# Binding along an exposed strand of a thioesterase

A tyrosine marks one end of an exposed strand on the target, a thioesterase. The starting design, a 63-residue minibinder, gathers several side chains around that ring and lays its own second strand alongside the target's.

Target sequence: MGTPHISEIKTIKPEWIDYNGHLNMAFYNVLFDNAADDFYPEIGFGPEYLSERNFTTYTAEFHICYLRELHLDARVRVHSWLLDFDEKRFHTYQEIHHEDGWIAATGEALGLHIDMSGPKVAPMPTDVYERLEKFHEKHSADPWPERAGRGIGIKRKG

Starting binder sequence: MRRFASVLVKYRGRLSAYLVRLDDDGRLLLDDDDDDDPALVRAREKVAEYVADPGAQDWIFPR

Predicted structure:
Amino acid sequence: MGTPHISEIKTIKPEWIDYNGHLNMAFYNVLFDNAADDFYPEIGFGPEYLSERNFTTYTAEFHICYLRELHLDARVRVHSWLLDFDEKRFHTYQEIHHEDGWIAATGEALGLHIDMSGPKVAPMPTDVYERLEKFHEKHSADPWPERAGRGIGIKRKG
Amino acid sequence: MRRFASVLVKYRGRLSAYLVRLDDDGRLLLDDDDDDDPALVRAREKVAEYVADPGAQDWIFPR
Repeated sequence: MGTPHISEIKTIKPEWIDYNGHLNMAFYNVLFDNAADDFYPEIGFGPEYLSERNFTTYTAEFHICYLRELHLDARVRVHSWLLDFDEKRFHTYQEIHHEDGWIAATGEALGLHIDMSGPKVAPMPTDVYERLEKFHEKHSADPWPERAGRGIGIKRKG
Repeated sequence: MRRFASVLVKYRGRLSAYLVRLDDDGRLLLDDDDDDDPALVRAREKVAEYVADPGAQDWIFPR
């Protein structure tokens, strides 16, 4: 039911194109990652979080499903939902939407909050956790997208 | 000090990434079960499965 976070328009670059004239499969990941950079500031994640507070995020698991090829100069937006989260983890689902209205790929990730003093998985500070809660209120999905939750998720103790 | 790597796996037209701890020599810790986070245990188990599968390609990116 929640609306996705929607990225700025991204244009497929020449250096991302393979022999077949298609976006190389690895560069779909760049689109998903760049979209996270667009919404991380709302939560407080990013380079300043690392430099000032010694915390970062790492992706524990990520899966891309390729639905349709993208070509040079294609214009896309990435739709992102926060499906679930806890004090240490966040579960995102993303879709790459072509400007003509079709979905080129899906991405699903389990992110971990990392204290770089270890490095180790660690709880978020309260201020960041509260911003993540607010982000979830804006950008959750219920029901989850059909392609989400097929092996990625947060396991909670009883 | 332990570090991490991202292991990218291409298998049957899908790309997946898994976070795995490194040992002091920079090798993947695939047989260590002392990790305290279930997400890391699962990621390590998946990579071990793919390393054993001849149909999978993998790449390692230290973090």

The tyrosine is the target's Y58, and its strand runs on to Y66. Each round mutates the template, meaning the best design so far, and is judged against it. All structures, and all gains, losses and ties in binding, are computed rather than measured.

## The paired strands and their flanks

Do L8→H, L15→Y and R63→H together bring about stronger binding than the starting design has?

Prediction: Yes, much stronger. Binder position 15, on the second strand, keeps its backbone hydrogen bond to the target's I64 and its packing on I64 and Y66, and the larger tyrosine also reaches N29. On the first strand, H8 grazes N29, where leucine had no steady contact. The binder's terminal H63 rests on the target's Y58, as arginine did. Elsewhere, binder R21 gains a hydrogen bond to the backbone of target P119, while binder S16 stops packing on the target's H63. Wider coverage by tyrosine may help, but no mutation is tested alone. All three enter the template.

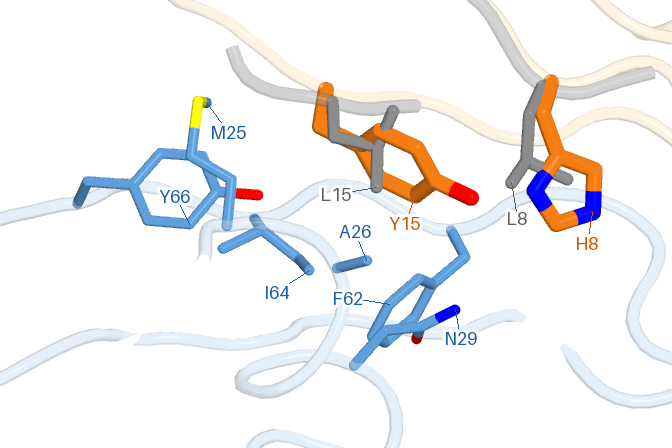
L15→Y and L8→H near the target's N29, I64 and Y66, with old side chains in gray, new ones in orange and target residues in blue. Throughout, dashed lines are the polar contacts of just the one model drawn; only those that persist from model to model count as bonds in the text.

Is R42→L a good idea or a bad one for binding?

Prediction: A bad one, as affinity falls sharply. From the binder's helix, R42 packs on the target's E61, forms a salt bridge with it and donates a hydrogen bond to the backbone of G151. Leucine can make neither polar interaction, which probably explains why the variant has no reliable modelled position on the target. R42 stays.

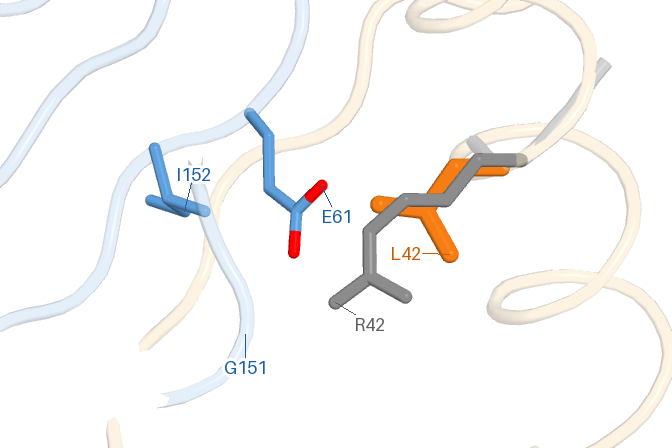
R42→L beside the target's E61 and G151, with the variant laid onto the template's pose.

If only variants that improve binding are worth making, does S16→T qualify?

Prediction: It does not, since binding goes far down. The binder's S16, in the paired strand, hydrogen-bonds to the target's H63. Threonine keeps the hydroxyl and usually suits strands, yet the complex becomes uncertain. Its extra methyl may crowd the site or turn the hydroxyl away. Serine is kept.

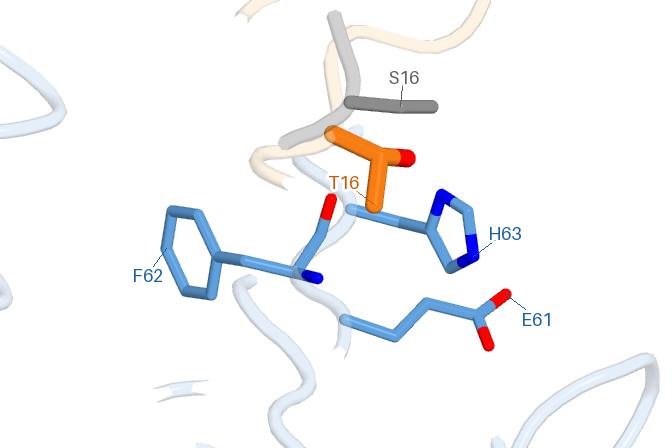
S16→T overlaid on the template's pose, near the target's E61, F62 and H63.

## The acidic loop, the helix and the strands

Does D37→M give tighter binding than the template?

Prediction: No, binding weakens greatly. D37, in the loop before the binder's helix, forms salt bridges with the target's K88 and R89 and packs against V121. Methionine offers a hydrophobic surface but no charge for those basic residues, a likely reason that no convincing pose emerges. The template is unchanged.

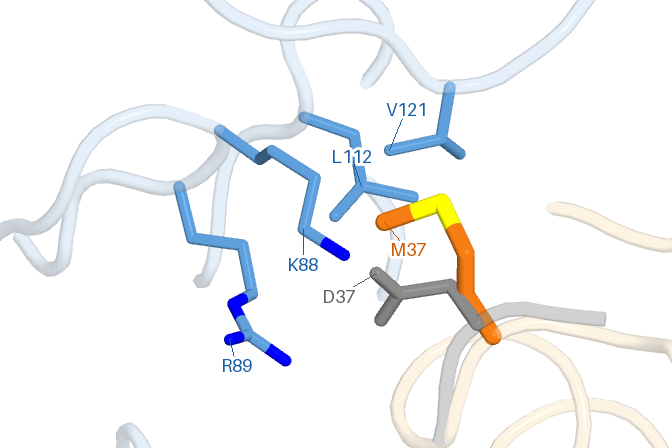
D37→M facing the target's K88, R89 and V121, shown in the template's pose.

How about R14→E, Y15→L and H63→Q together: good or bad for binding?

Prediction: Bad, with a steep drop. In the template, R14 only brushes the target's I64, Y15 covers N29, I64 and Y66, and the binder's H63 lies against Y58. The variant reverses a charge and gives up both rings, and it cannot be placed with confidence. The responsibility could lie with any of these mutations, and none is kept.

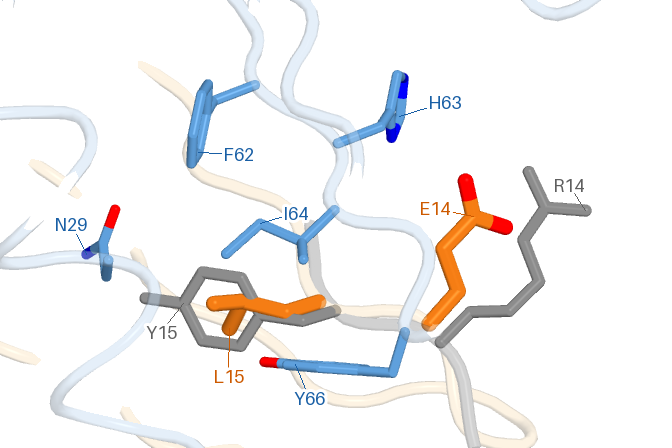
Y15→L and R14→E, superposed on the template's pose by the target's N29, I64 and Y66.

On a budget that covers only improved binders, does A43→F make the cut?

Prediction: No, binding is much poorer. A43, on the binder's helix, just touches the target's A60. A phenyl ring might seem able to enlarge that contact, but the variant has no dependable pose, suggesting that there is little room here. Alanine remains.

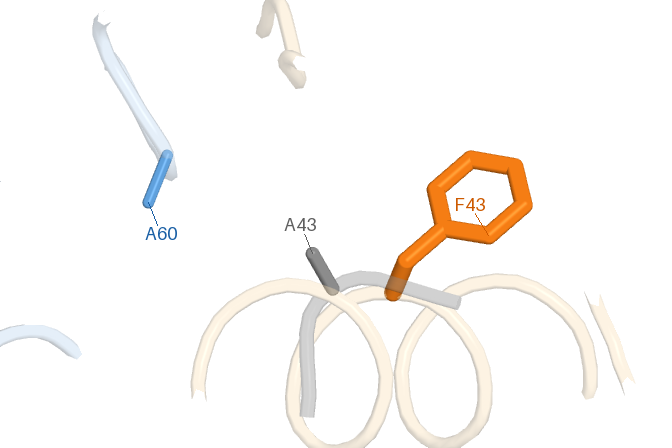
A43→F near the target's A60, with the variant placed in the template's pose.

Does L19→V strengthen binding?

Prediction: No, it weakens it considerably. The binder's L19 pairs with the target's A60 through a backbone hydrogen bond and packs on Y58 and A60. Valine is also hydrophobic, but it is shorter and branches next to the backbone, so it may fall short of Y58. The binding mode becomes doubtful, and leucine stays.

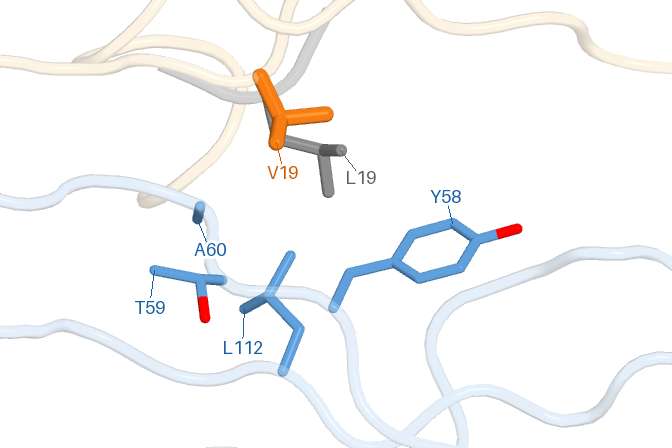
L19→V beside the target's Y58, T59, A60 and L112.

Is D37→S a good move for binding?

Prediction: It is a poor move, and affinity drops a long way. Serine is small and polar, but it cannot replace the binder aspartate's salt bridges to the target's K88 and R89. As with methionine, no trustworthy complex results. Two very different neutral replacements faring alike suggests that the negative charge matters, and D37 is retained.

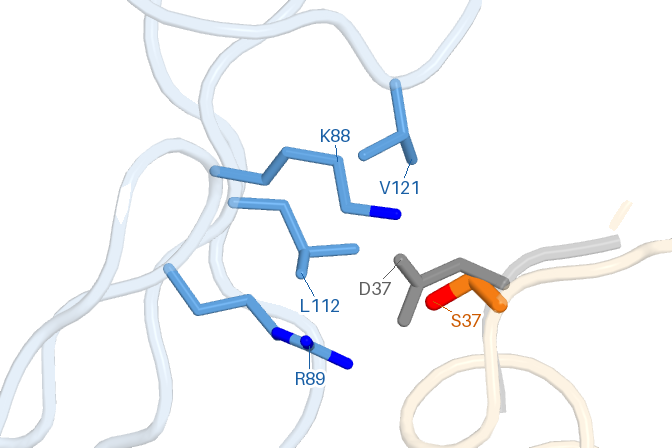
D37→S mapped onto the template's pose, opposite the target's K88, R89 and V121.

Does the combination of F4→K, S16→M and A43→L qualify as an improvement?

Prediction: It does not, as binding declines heavily. Lysine puts a charge where the binder's F4 packs on the target's Y58 and P119. Methionine removes the hydroxyl that bonds to the target's H63, and leucine adds bulk near A60. Each is a plausible liability, but with the pose unresolved their effects cannot be separated. All are discarded.

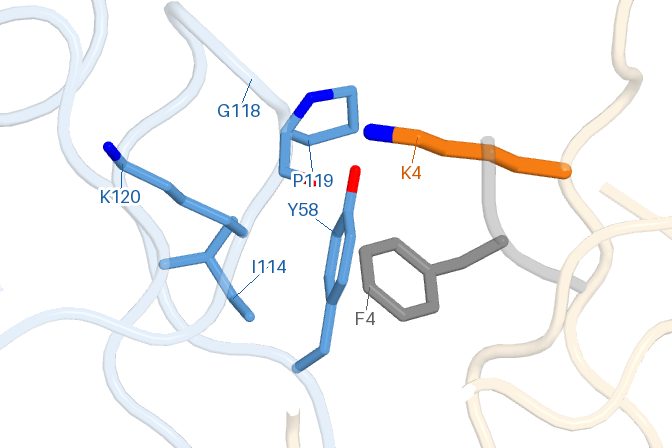
F4→K near the target's Y58, I114 and P119, drawn in the template's pose.

Do Y18→R, D37→S and R42→K yield a stronger binder?

Prediction: No, a far weaker one. The binder loses the Y18 ring that lies on the target's E61 and H63, along with the charge at position 37. Lysine at 42 stays positive, though it may not span E61 and the G151 backbone as arginine does. No clear pose is found. D37→S is already very costly alone, so this round says little about the other two. The template stands.

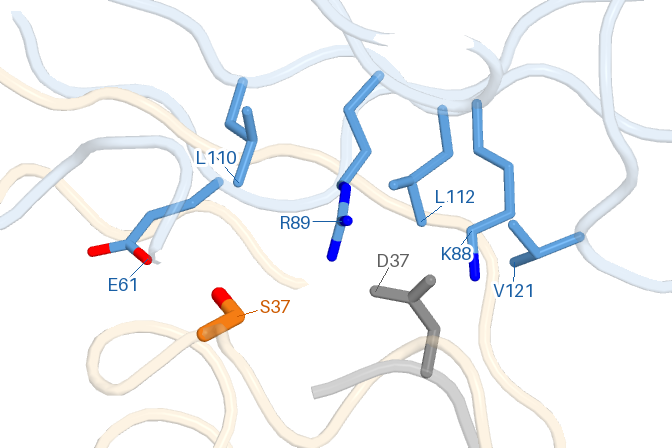
D37→S by the target's K88, R89 and V121, with the variant set onto the template's pose.

## The binder's N-terminus and the target loop around P119

Is F4→L good or bad for binding?

Prediction: Good, as affinity rises. On the binder's first strand, leucine keeps phenylalanine's packing on the target's Y58 and P119 and also touches I114. Binder M1 gains a backbone hydrogen bond to the target's G118 and packing on K120, while binder A39 settles against L112. A smaller hydrophobic side chain may let this end of the binder sit more snugly. L4 joins the template.

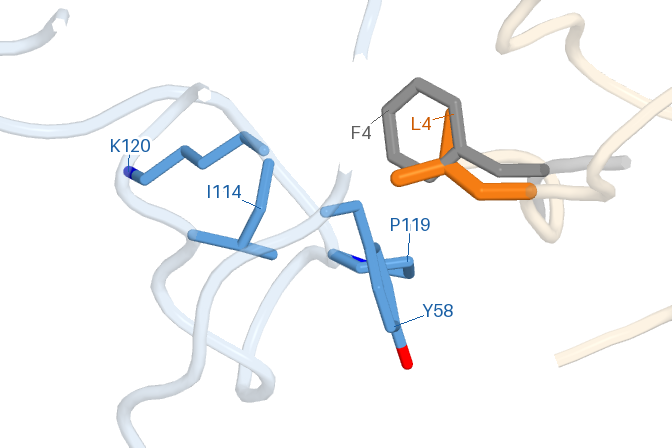
F4→L among the target's Y58, I114, P119 and K120.

If a variant has to bind better to earn its place, does R21→V earn one?

Prediction: It does not, because binding falls a great deal. R21 reaches from the binder's second strand to hydrogen-bond with the backbone of the target's P119. Valine has neither the length nor the donor groups and makes no lasting contact. Binder M1 also loses its hydrogen bond and packing with G118, so arginine may help hold the target loop against the N-terminus. R21 is kept.

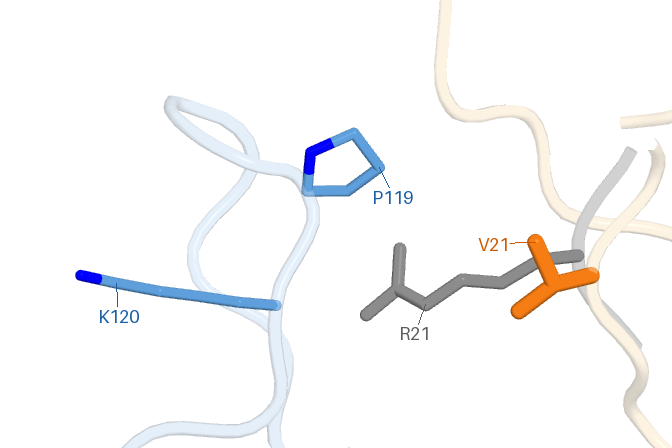
R21→V next to the target's P119 and K120.

Does R2→M bring about stronger binding?

Prediction: No, binding is much weaker. Either residue at this binder loop position only skims the target's P119. The neighboring M1, however, loses its hold on G118 and K120, and new packing between binder Y15 and target F62 does not compensate. The effect seems indirect, perhaps through the shape of the N-terminus. R2 stays.

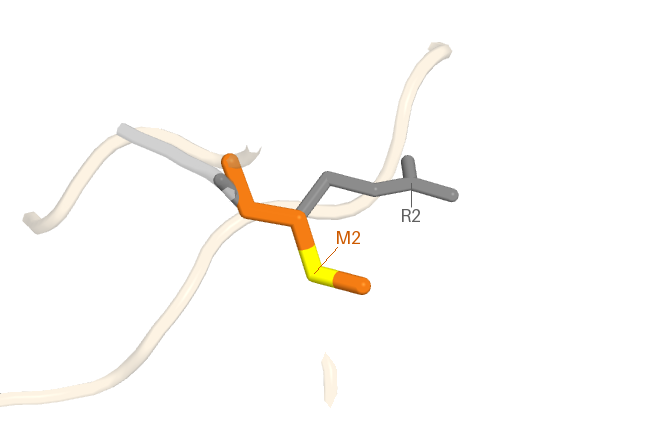
R2→M, with no target residue close enough to be drawn.

Would M1→H be a good idea for binding?

Prediction: No, affinity drops markedly. The binder's M1 makes a backbone hydrogen bond with the target's G118 and packs on G118 and K120. Histidine could in principle keep the backbone bond, but its stiffer, more polar side chain may fit the loop less well. The variant's placement is uncertain, and methionine remains.

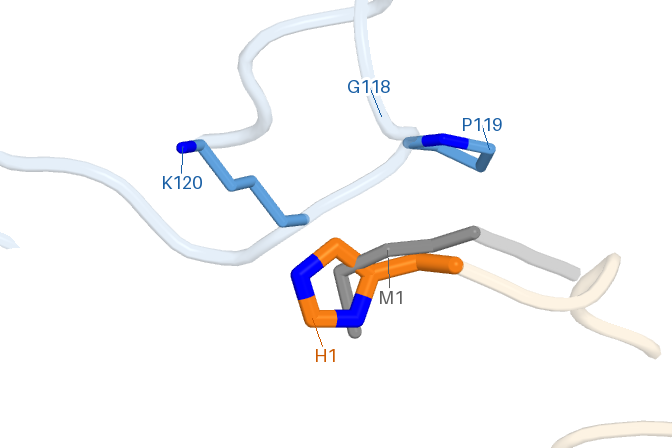
M1→H at the target's G118, P119 and K120.

With room only for stronger binders, does the set R2→Q, Y15→L and H63→L qualify?

Prediction: It does not, and the loss is large. In this template, Y15 packs on the target's M25, I64 and Y66. Leucine keeps the backbone bond to I64 but packs only on Y66. Binder Q2 still grazes P119, and L63 still rests on Y58. M1 loses its G118 hydrogen bond and K120 packing, echoing the earlier replacement of R2. Changes at either end of the interface could be responsible, and none is adopted.

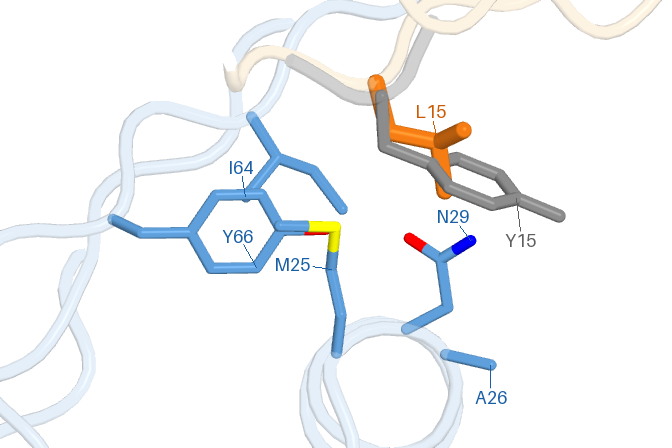
Y15→L near the target's M25, N29, I64 and Y66.

## The rim of the interface and beyond

Does K10→L make binding stronger?

Prediction: No, it roughly matches the template. From the binder's first strand, both side chains pack on the target's M25. Lysine's hydrocarbon stem presumably does the same job as leucine, with little role for the charge. The template keeps K10.

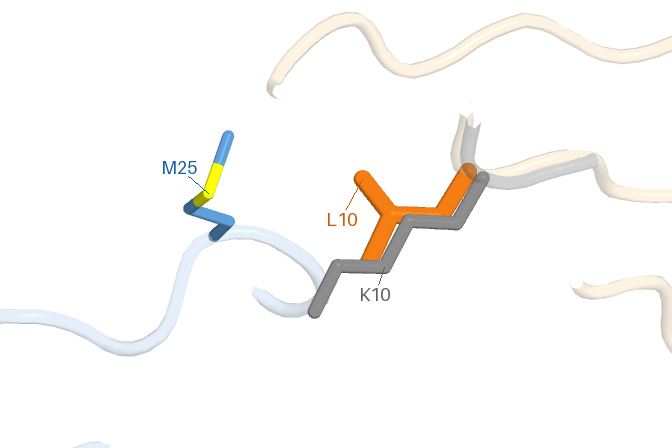
K10→L against the target's M25.

Is D58→I a good or a bad idea for binding?

Prediction: A good one, with a rise in affinity. This position on the binder's third strand has no steady target contact before or after, so contacts do not explain the gain. Isoleucine favors strands far more than aspartate does and may steady the binder's fold. I58 is carried forward.

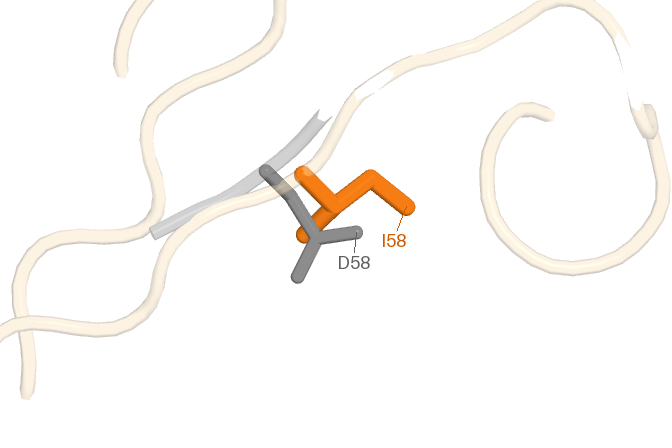
D58→I, with no target residue near enough to show.

Does A43→P qualify as a variant that binds better?

Prediction: It does not, since binding goes down sharply. Alanine makes only glancing contact with the target's A60, but it suits the binder's helix. Proline lacks a backbone hydrogen-bond donor and may distort the helix that presents L40 and R42. No credible pose results, and A43 stays.

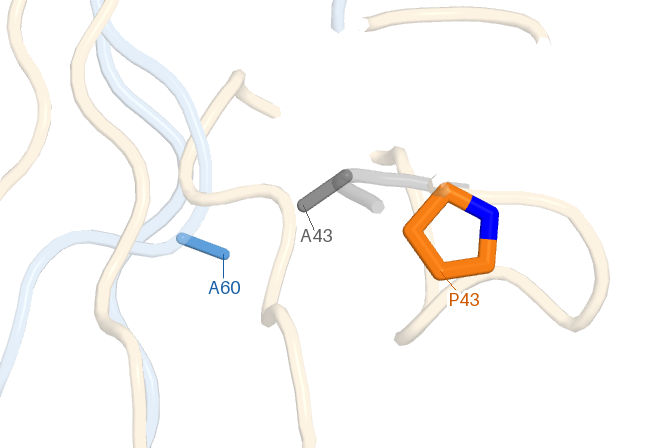
A43→P near the target's A60, overlaid on the template's pose.

Does L29→I lead to stronger binding than the template's?

Prediction: No, binding is about level. Neither side chain in this binder loop touches the target consistently. Binder S16 trades its hydrogen bond with the target's H63 for packing, at no evident cost, so that bond alone may not explain the sensitivity of position 16. L29 is retained.

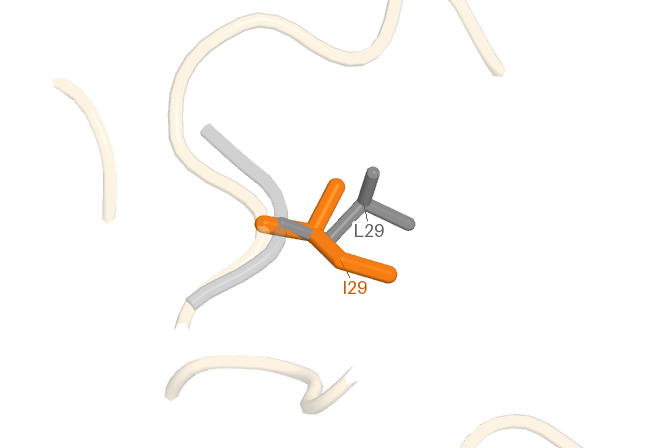
L29→I, with no target residue within drawing range.

## The whole interface

The best design comes from the D58→I round and carries F4→L, L8→H, L15→Y, D58→I and R63→H. It is predicted to bind far better than the start, with a confidently modelled interface.

Final binder sequence: MRRLASVHVKYRGRYSAYLVRLDDDGRLLLDDDDDDDPALVRAREKVAEYVADPGAQIWIFPH

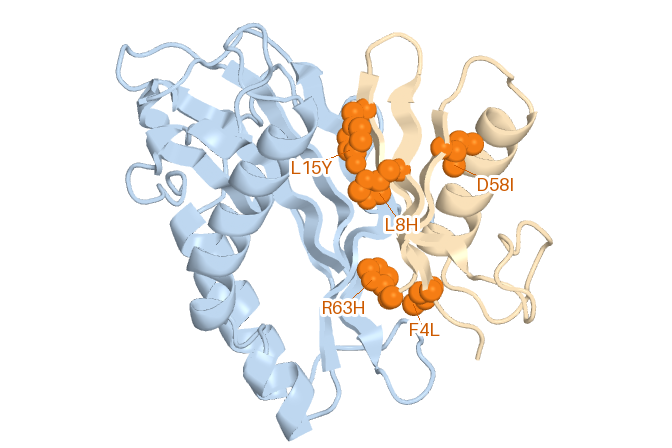
The final complex, with the target in pale blue, the binder in pale orange and side chains that differ from the start as orange spheres.

What does this target want from a binder?

The predictions favor a strand in which binder positions 15, 17 and 19 pair with the backbone of the target's I64, F62 and A60. Along it, they favor a small serine at 16 and leucine at 19 against Y58. Tyrosine at 15, which in the final model packs on I64 and Y66 and hydrogen-bonds to N29, also looks useful, though it is never tested alone.

Beside the strand, the preferred partners are an acidic residue at binder position 37 for the target's R89 and nearby K88, and arginine at 42 for E61 and the G151 backbone. Around the target's P119, the models favor binder M1, R2 and R21, with leucine over phenylalanine at 4. Away from the target, isoleucine at binder position 58 is preferred to aspartate.

The predictions argue against neutralizing binder positions 37 or 42, shortening 19 or 21, enlarging 16, disturbing the first two residues, or putting a bulky ring or proline at 43. Positions 10 and 29 tolerate the hydrophobic replacements tried, with no expected gain.